# Shaping a minibinder against a Francisella Fic protein

The target was a Fic family protein from Francisella orientalis.

Target sequence: MLEIRNAIKVYDTFNTLNYKSEEDFIKTHLLLMTGLVDEIGCYRSGSVDVMFGSDVIHVAPLSKKLPHLMSDLFNWISNIDEHPLISSCIFHYEFEFIHPFADGNGRMGRLWQSLILS

Starting binder: QKLSRAEKEKLFKKYLKKINKKEEKKDDDDDDKRLRFHYSDKRLEHLTKYMADFFKEQGLTNEDDIEKAFKKQ

Structure prediction before any mutation:
Amino acid sequence: MLEIRNAIKVYDTFNTLNYKSEEDFIKTHLLLMTGLVDEIGCYRSGSVDVMFGSDVIHVAPLSKKLPHLMSDLFNWISNIDEHPLISSCIFHYEFEFIHPFADGNGRMGRLWQSLILS
Amino acid sequence: QKLSRAEKEKLFKKYLKKINKKEEKKDDDDDDKRLRFHYSDKRLEHLTKYMADFFKEQGLTNEDDIEKAFKKQ
């Protein structure tokens, strides 16, 4: 039940989170994944494969690129002039493509999409 | 005016192509994969389907709701 306890903790802080804040994003990953995996509250140091539908895309960025890619993504969401329904979908899609965490990307993507819409 | 799944996807693809054009890269110093906001046809199709499913989940299935999300008029 640790997954549920972590989710409840994140939910209790939901109203204090700023969807434009990469710092809040990383801290939320820490809270969500604490006790479940080792590499938490930080971007992955290793490689991953990313799939879209039936295709395997071997273009998950190198870990050394992650600081720039994620900073650019958060700058984009902070400045985009599109409806939140549109911008949140694009953010979620781009996040899943970058795949910056070793684990928990699915949960983080869904959580942050909900936060952008809130 | 309810739209079929195919009609919704065509509409999403049309508007996403417009956004894709607006987000044409302005900086070209990044030599990594440059498909962020400049989607290939395959990635655009994936995003279109994802967005259609999400709008359905939100109860936004008619043409007016979709157009309002994309238009600024």

All structures and binding outcomes here were computed predictions, not assay results.

## The second helix and its neighbours

Round 1 put lysine in place of the binder's Tyr50, arginine in place of Leu60 and histidine in place of Phe70. The predicted interaction was far weaker than that of the parent sequence, the best design so far, with no reliable pose. Tyr50 had hydrogen-bonded to the target's His92 and Gln113, while Leu60 and Phe70 had covered its Leu85 and Ile86. Polar replacements probably suited that greasy surface poorly.

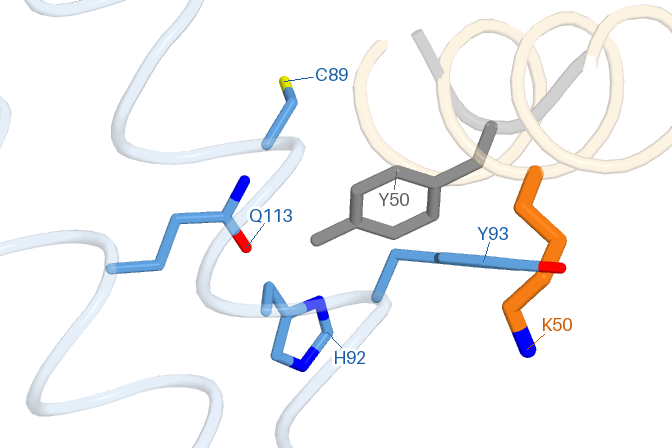
Lysine in place of Tyr50 near the target's Cys89, His92, Tyr93 and Gln113, with the old side chain gray, the new one orange and target residues blue. Each close-up shows one of several predicted models, with close polar atoms joined by dashes; the discussion ignores those that don't recur across predictions.

Round 2 introduced phenylalanine in place of Leu47, proline in place of Tyr50 and isoleucine in place of Leu60. Predicted affinity fell sharply, and the binder could not be placed confidently. Leu47 had rested against the target's Tyr93. Proline, which cannot donate a backbone hydrogen bond, may have disrupted the helix carrying it.

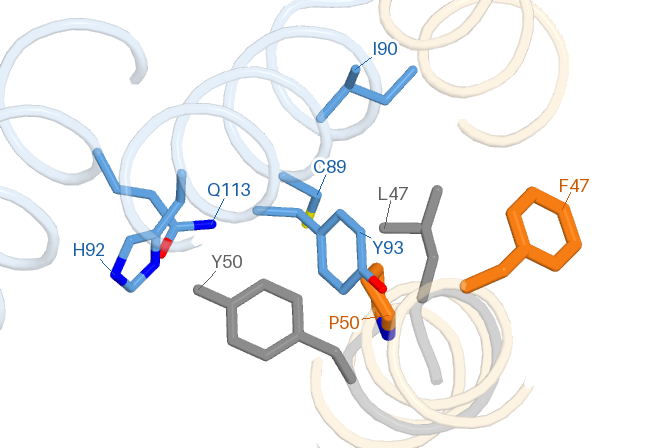
Phenylalanine in place of Leu47 and proline in place of Tyr50, overlaid on the parent's pose near the target's Cys89, His92 and Tyr93.

Round 3 tried histidine in place of Arg36, aspartate in place of Phe54 and histidine in place of Phe70. The computed effect on binding was strongly negative, leaving the pose uncertain. Arg36 had formed a salt bridge with the target's Asp72, and Phe54 had lain against its Cys89, Gln113 and Leu117. Burying a carboxylate there would plausibly be costly.

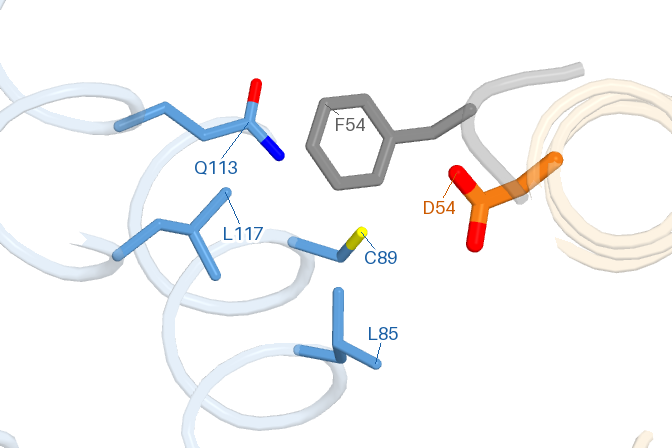
Aspartate in place of Phe54, overlaid on the parent's pose near the target's Cys89, Gln113 and Leu117.

## The loop before the second helix

Round 4 placed lysine where Phe37 had been, and the modelled interaction lost strength. The ring had touched the target's Trp76, Ile90 and Glu94, whereas lysine found no lasting partner. The binder's Leu16 reached the target's Ile90, but this apparently could not replace a hydrophobic side chain in the loop.

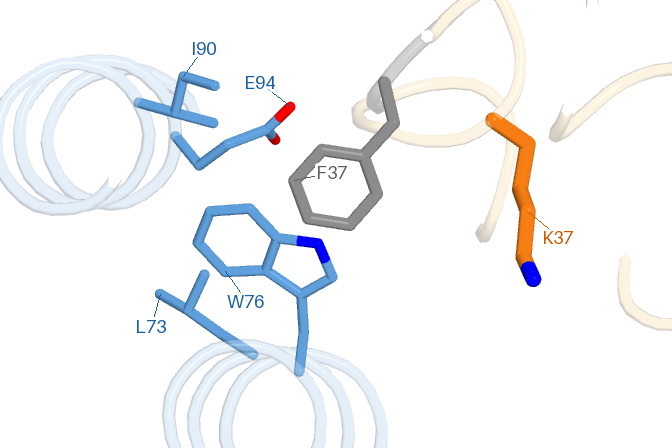
Lysine in place of Phe37 near the target's Trp76, Ile90 and Glu94.

Round 5 introduced phenylalanine in place of Tyr39, which raised predicted affinity. Tyrosine had hydrogen-bonded to the target's Glu94, while phenylalanine settled against its Ile90 and Tyr93. Without a hydroxyl needing a partner, the ring seemed free to take up more useful nonpolar packing. This variant became the parent sequence.

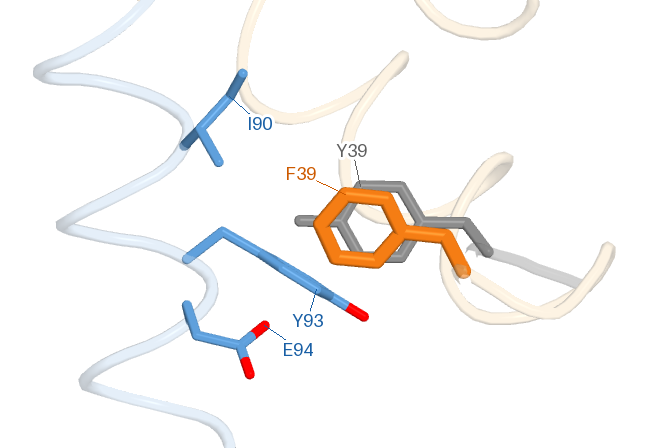
Phenylalanine in place of Tyr39 near the target's Ile90, Tyr93 and Glu94.

## Around the target's Leu85 and Ile86

Round 6 combined methionine in place of Leu60 with tryptophan in place of Phe70. The expected effect on binding was severely negative, and no dependable pose emerged. Both replacements were hydrophobic, so shape may have mattered: tryptophan could have been too bulky beside the target's Ile86.

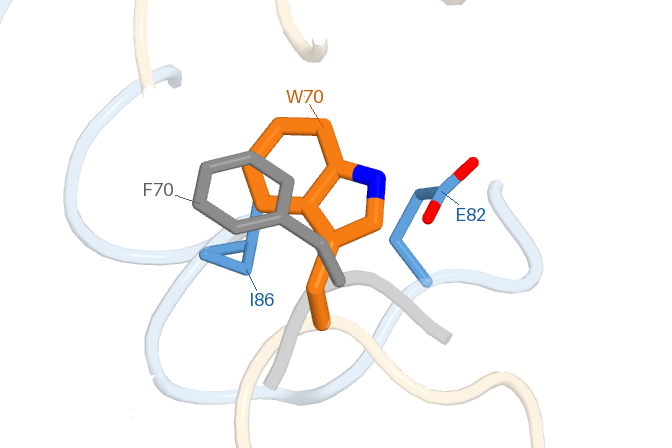
Tryptophan in place of Phe70 near the target's Glu82 and Ile86.

Round 7 used histidine in place of Tyr50 and isoleucine in place of Ala69, and the predicted interaction gained strength. His50 gave up tyrosine's hydrogen bonds but lay against the target's His92 and Tyr93. In the third helix, Ile69 extended alanine's contact with the target's Ile86 to His83 and Leu85, while Phe54 shifted from the target's Leu117 to Leu85. Fuller coverage of this patch was a plausible benefit, though neither change was tested alone. Both were carried forward.

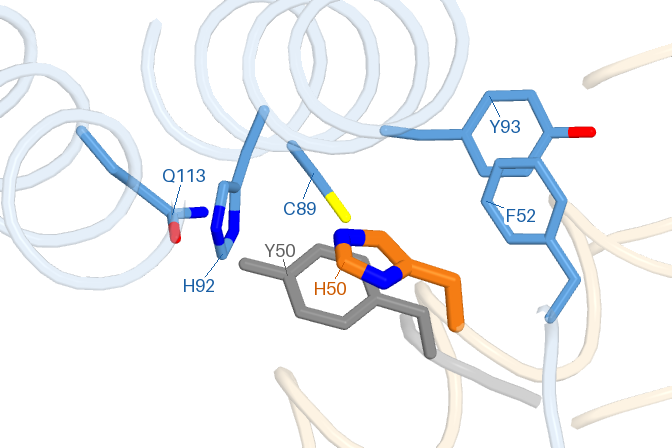
Histidine in place of Tyr50 near the target's Cys89, His92, Tyr93 and Gln113.

## The loop and the surface around the target's Tyr93

Round 8 introduced proline in place of Leu35, serine in place of Arg36 and aspartate in place of His46. Predicted affinity stayed about level, so the parent sequence remained. Position 35 traded the target's Trp76 for Asp72, and Asp46 kept contact with its Tyr93 but not Val56. Arg36 had no steady partner in this parent, leaving serine little to lose.

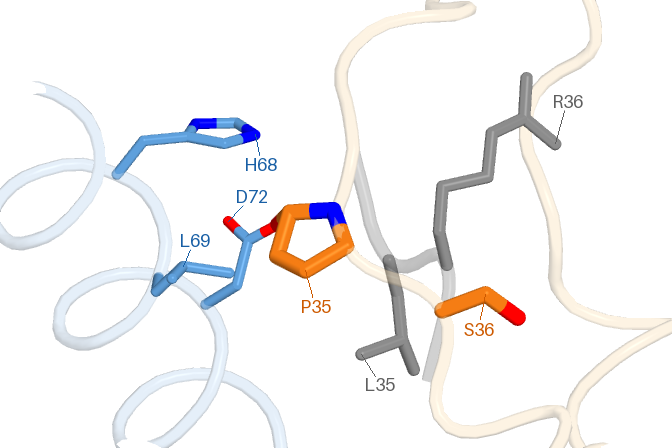
Proline in place of Leu35 and serine in place of Arg36 near the target's His68, Leu69 and Asp72, with the old binder overlaid on the new pose.

Round 9 tried serine in place of Ile19, valine in place of Leu47 and glutamate in place of Leu60. The modelled effect on binding was strongly negative, with no trustworthy placement. The original residues had touched the target's Glu82, its Ile90 and Tyr93, and its Leu85, respectively. Shorter side chains and a charge beside Leu85 could each have spoiled the packing.

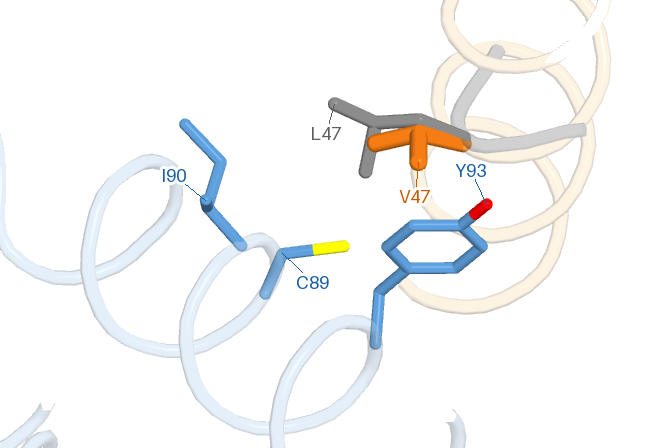
Valine in place of Leu47, overlaid on the parent's pose near the target's Cys89, Ile90 and Tyr93.

Round 10 brought leucine in place of Phe12, isoleucine in place of Phe37 and isoleucine in place of Leu60. The computed interaction grew stronger, and all were kept. Position 12 had no steady target contact either way, Ile37 retained the target's Trp76 but lost Leu73 and Ile90, and Ile60 only grazed its Leu85. The contacts did not explain the gain.

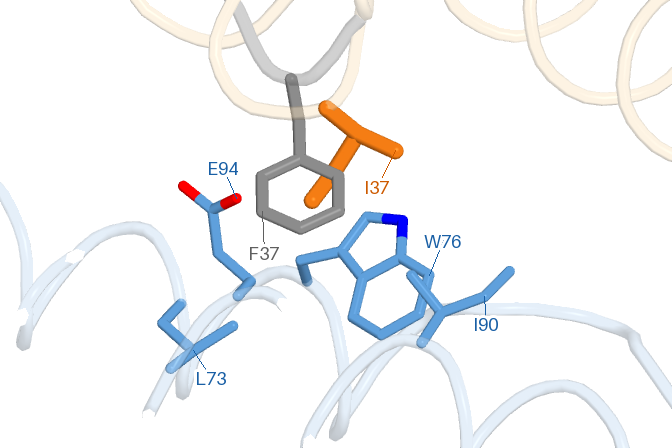
Isoleucine in place of Phe37 near the target's Leu73, Trp76, Ile90 and Glu94.

Round 11 introduced proline in place of Leu35 and aspartate in place of His46, leaving predicted affinity essentially unchanged. Pro35 reached the target's Asp72 and Asn75. Position 46 lost the target's Phe52 and a hydrogen bond to its Tyr93, but the binder's Arg43 gained one to that tyrosine, perhaps compensating. The parent sequence stood.

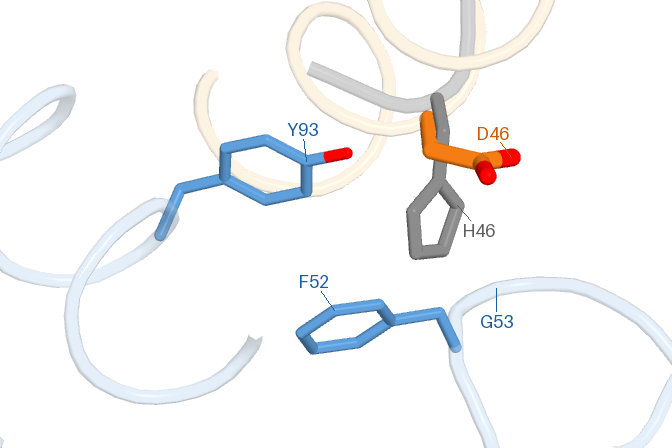
Aspartate in place of His46 near the target's Phe52, Gly53 and Tyr93.

Round 12 combined leucine in place of Ile37, lysine in place of Arg43 and aspartate in place of Phe54. The predicted effect on binding was heavily negative. Leu37 still touched the target's Trp76, and Lys43 preserved the salt bridge to its Glu94 but lost the backbone hydrogen bond to Tyr93. Asp54 hydrogen-bonded to the target's Gln113 while abandoning Leu85 and Cys89. As in round 3, losing this ring was a likely cause, though not an isolated one.

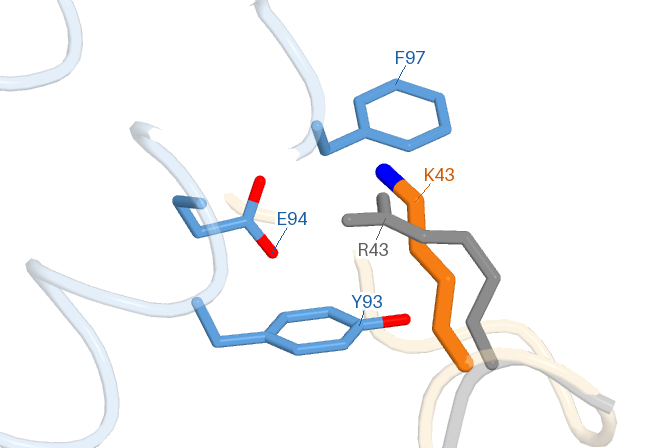
Lysine in place of Arg43 near the target's Tyr93, Glu94 and Phe97.

Round 13 put proline in place of Leu35, serine in place of Arg36 and valine in place of His38. The modelled interaction strengthened, giving a new parent sequence. Pro35 met the target's Asp72 and Asn75, and the binder's Arg34 now lay against its Trp76 and Asn79. Neither Ser36 nor Val38 held a target contact. Since proline had appeared in neutral rounds too, the combination may have worked by reshaping the loop.

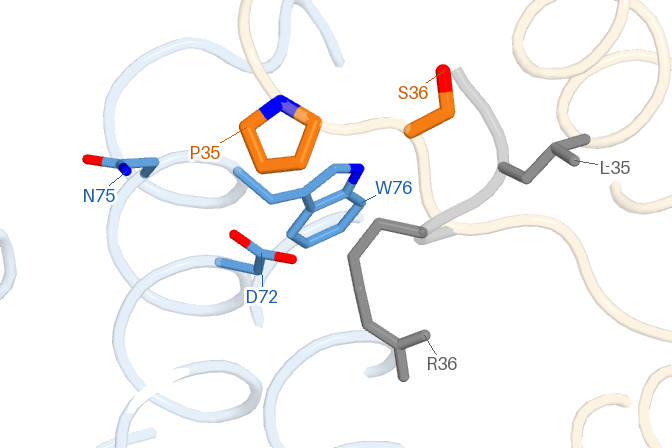
Proline in place of Leu35 and serine in place of Arg36 near the target's Asp72, Asn75 and Trp76, with the old binder overlaid on the new pose.

## Charged and hydrophobic contacts across the site

Round 14 introduced leucine in place of Lys22 and glutamine in place of Arg43, lowering predicted affinity. Leu22, in the first helix, lost the salt bridge to the target's Glu82. Gln43 stayed against the target's Tyr93 and Phe97 but lost the bridge to Glu94 and the backbone hydrogen bond. Positive charge therefore seemed useful at one or both positions.

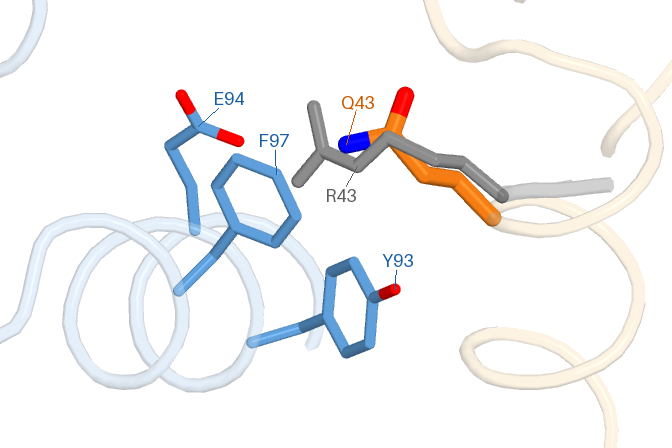
Glutamine in place of Arg43 near the target's Tyr93, Glu94 and Phe97.

Round 15 tried alanine in place of Phe39 and isoleucine in place of Phe70. The computed effect on binding was strongly negative, and the pose became unreliable. Removing both rings probably left gaps over the target's Ile90, Tyr93 and Ile86.

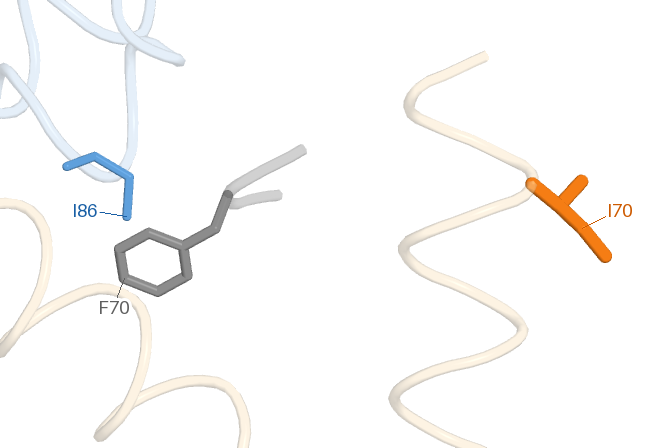
Isoleucine in place of Phe70, overlaid on the parent's pose beside the target's Ile86.

Round 16 used alanine in place of Ile37, leucine in place of Arg43 and leucine in place of Phe70. The predicted interaction weakened greatly, without a credible pose. Alanine offered little to the target's Trp76, Leu43 could not pair with its Glu94, and Ile86 lost its aromatic partner. Any of these might have contributed.

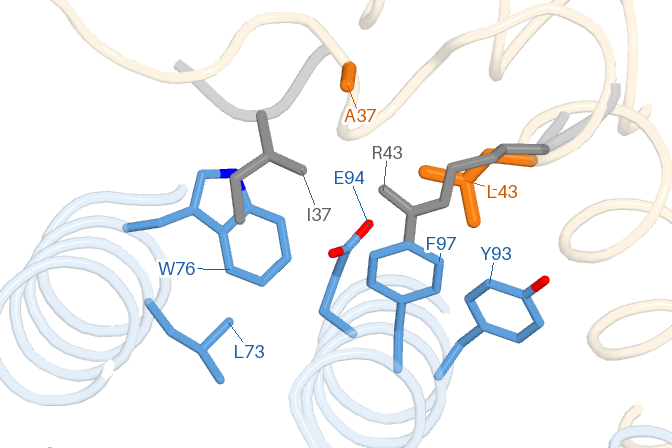
Leucine in place of Arg43 and alanine in place of Ile37 near the target's Trp76, Tyr93, Glu94 and Phe97.

## Beside the target's His92 and Tyr93

Round 17 introduced glycine in place of Arg34, glutamate in place of His46 and glutamine in place of His50. Predicted affinity held roughly steady, and the parent sequence was retained. Gly34 let go of the target's Trp76, Asn79 and Ile80. Glu46 hydrogen-bonded to the target's Tyr93, and Gln50 kept that tyrosine but lost His92. These positions appeared fairly tolerant.

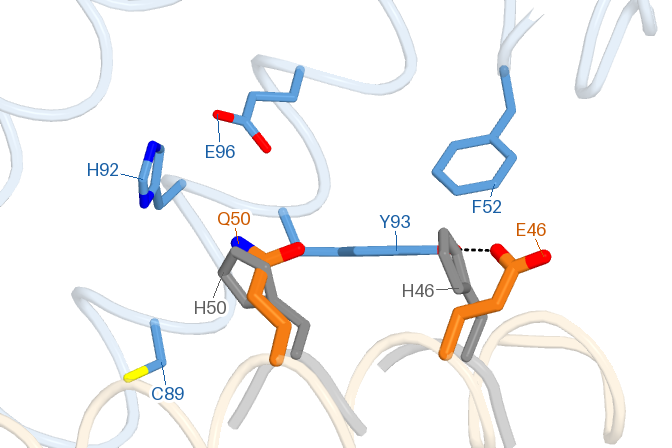
Glutamine in place of His50 and glutamate in place of His46 near the target's Phe52, His92 and Tyr93.

Round 18 combined isoleucine in place of Leu12, aspartate in place of His46 and glutamate in place of Asp65. The expected effect on binding was about neutral, so none was adopted. Positions 12 and 65 made no lasting target contact. Asp46 again lost the target's Phe52, while Arg43 gained a hydrogen bond to its Tyr93.

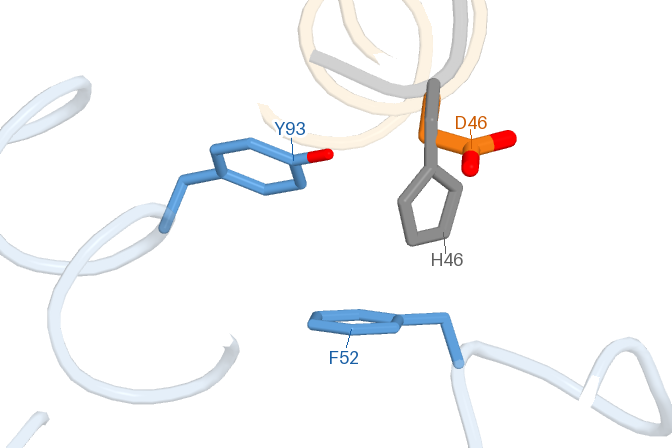
Aspartate in place of His46 near the target's Phe52 and Tyr93.

Round 19 put glycine in place of Arg34 and phenylalanine in place of His50. The modelled interaction kept about the parent's strength, and the parent stayed. Phe50 added the target's Cys89 to His92 and Tyr93, while Arg34's contacts vanished and the binder's Lys72 moved from the target's Asp81 to His83. Gains and losses may have cancelled.

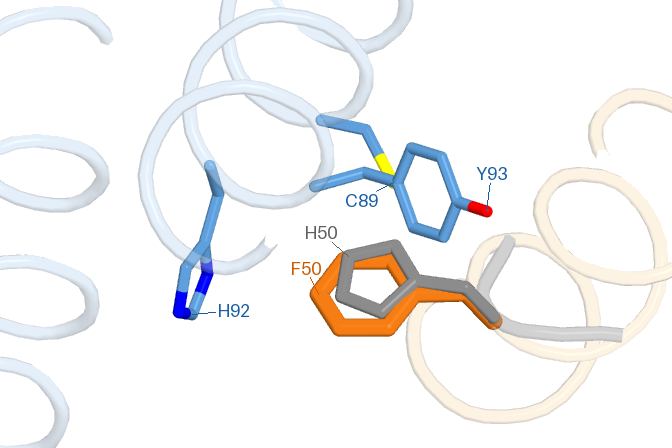
Phenylalanine in place of His50 near the target's Cys89, His92 and Tyr93.

## What the target asks of a binder

The best design came from round 13 and included the changes from rounds 5, 7 and 10. It was predicted to bind far better than the starting binder, with a confidently modelled interface.

Final binder: QKLSRAEKEKLLKKYLKKINKKEEKKDDDDDDKRPSIVFSDKRLEHLTKHMADFFKEQGITNEDDIEKIFKKQ

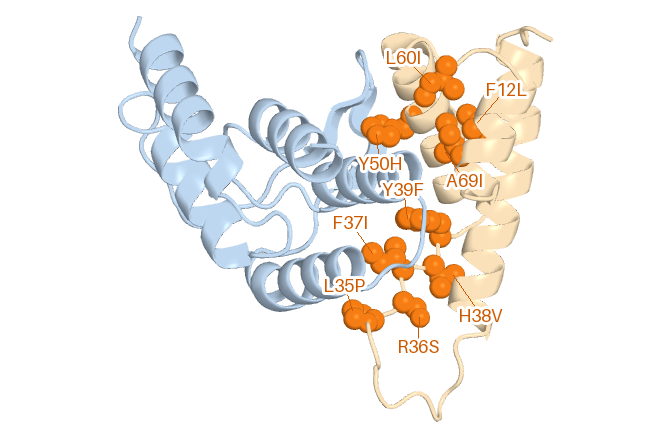
The final complex, with the target pale blue, the binder pale orange and side chains that differ from the start as orange spheres.

The predictions favored hydrophobic cover for the target's Leu85, Ile86, Cys89, Ile90 and Tyr93, supplied by the binder's Phe39, Leu47, Met51, Phe54, Ile69 and Phe70. The clearest lessons, each from a single change, were phenylalanine over tyrosine at position 39 and a nonpolar residue over lysine at position 37, facing the target's Trp76. Around this core, they favored keeping Lys22 and Arg43 opposite the target's Glu82 and Glu94. Binder positions 34 and 46 were more permissive, and position 50 accepted histidine, glutamine or phenylalanine.

The predictions argued against charge at binder positions 54 and 60, lysine or proline at 50, alanine at 37 or 39, and any tested replacement of Phe70. Those warnings came from combined changes, so each remained an inference.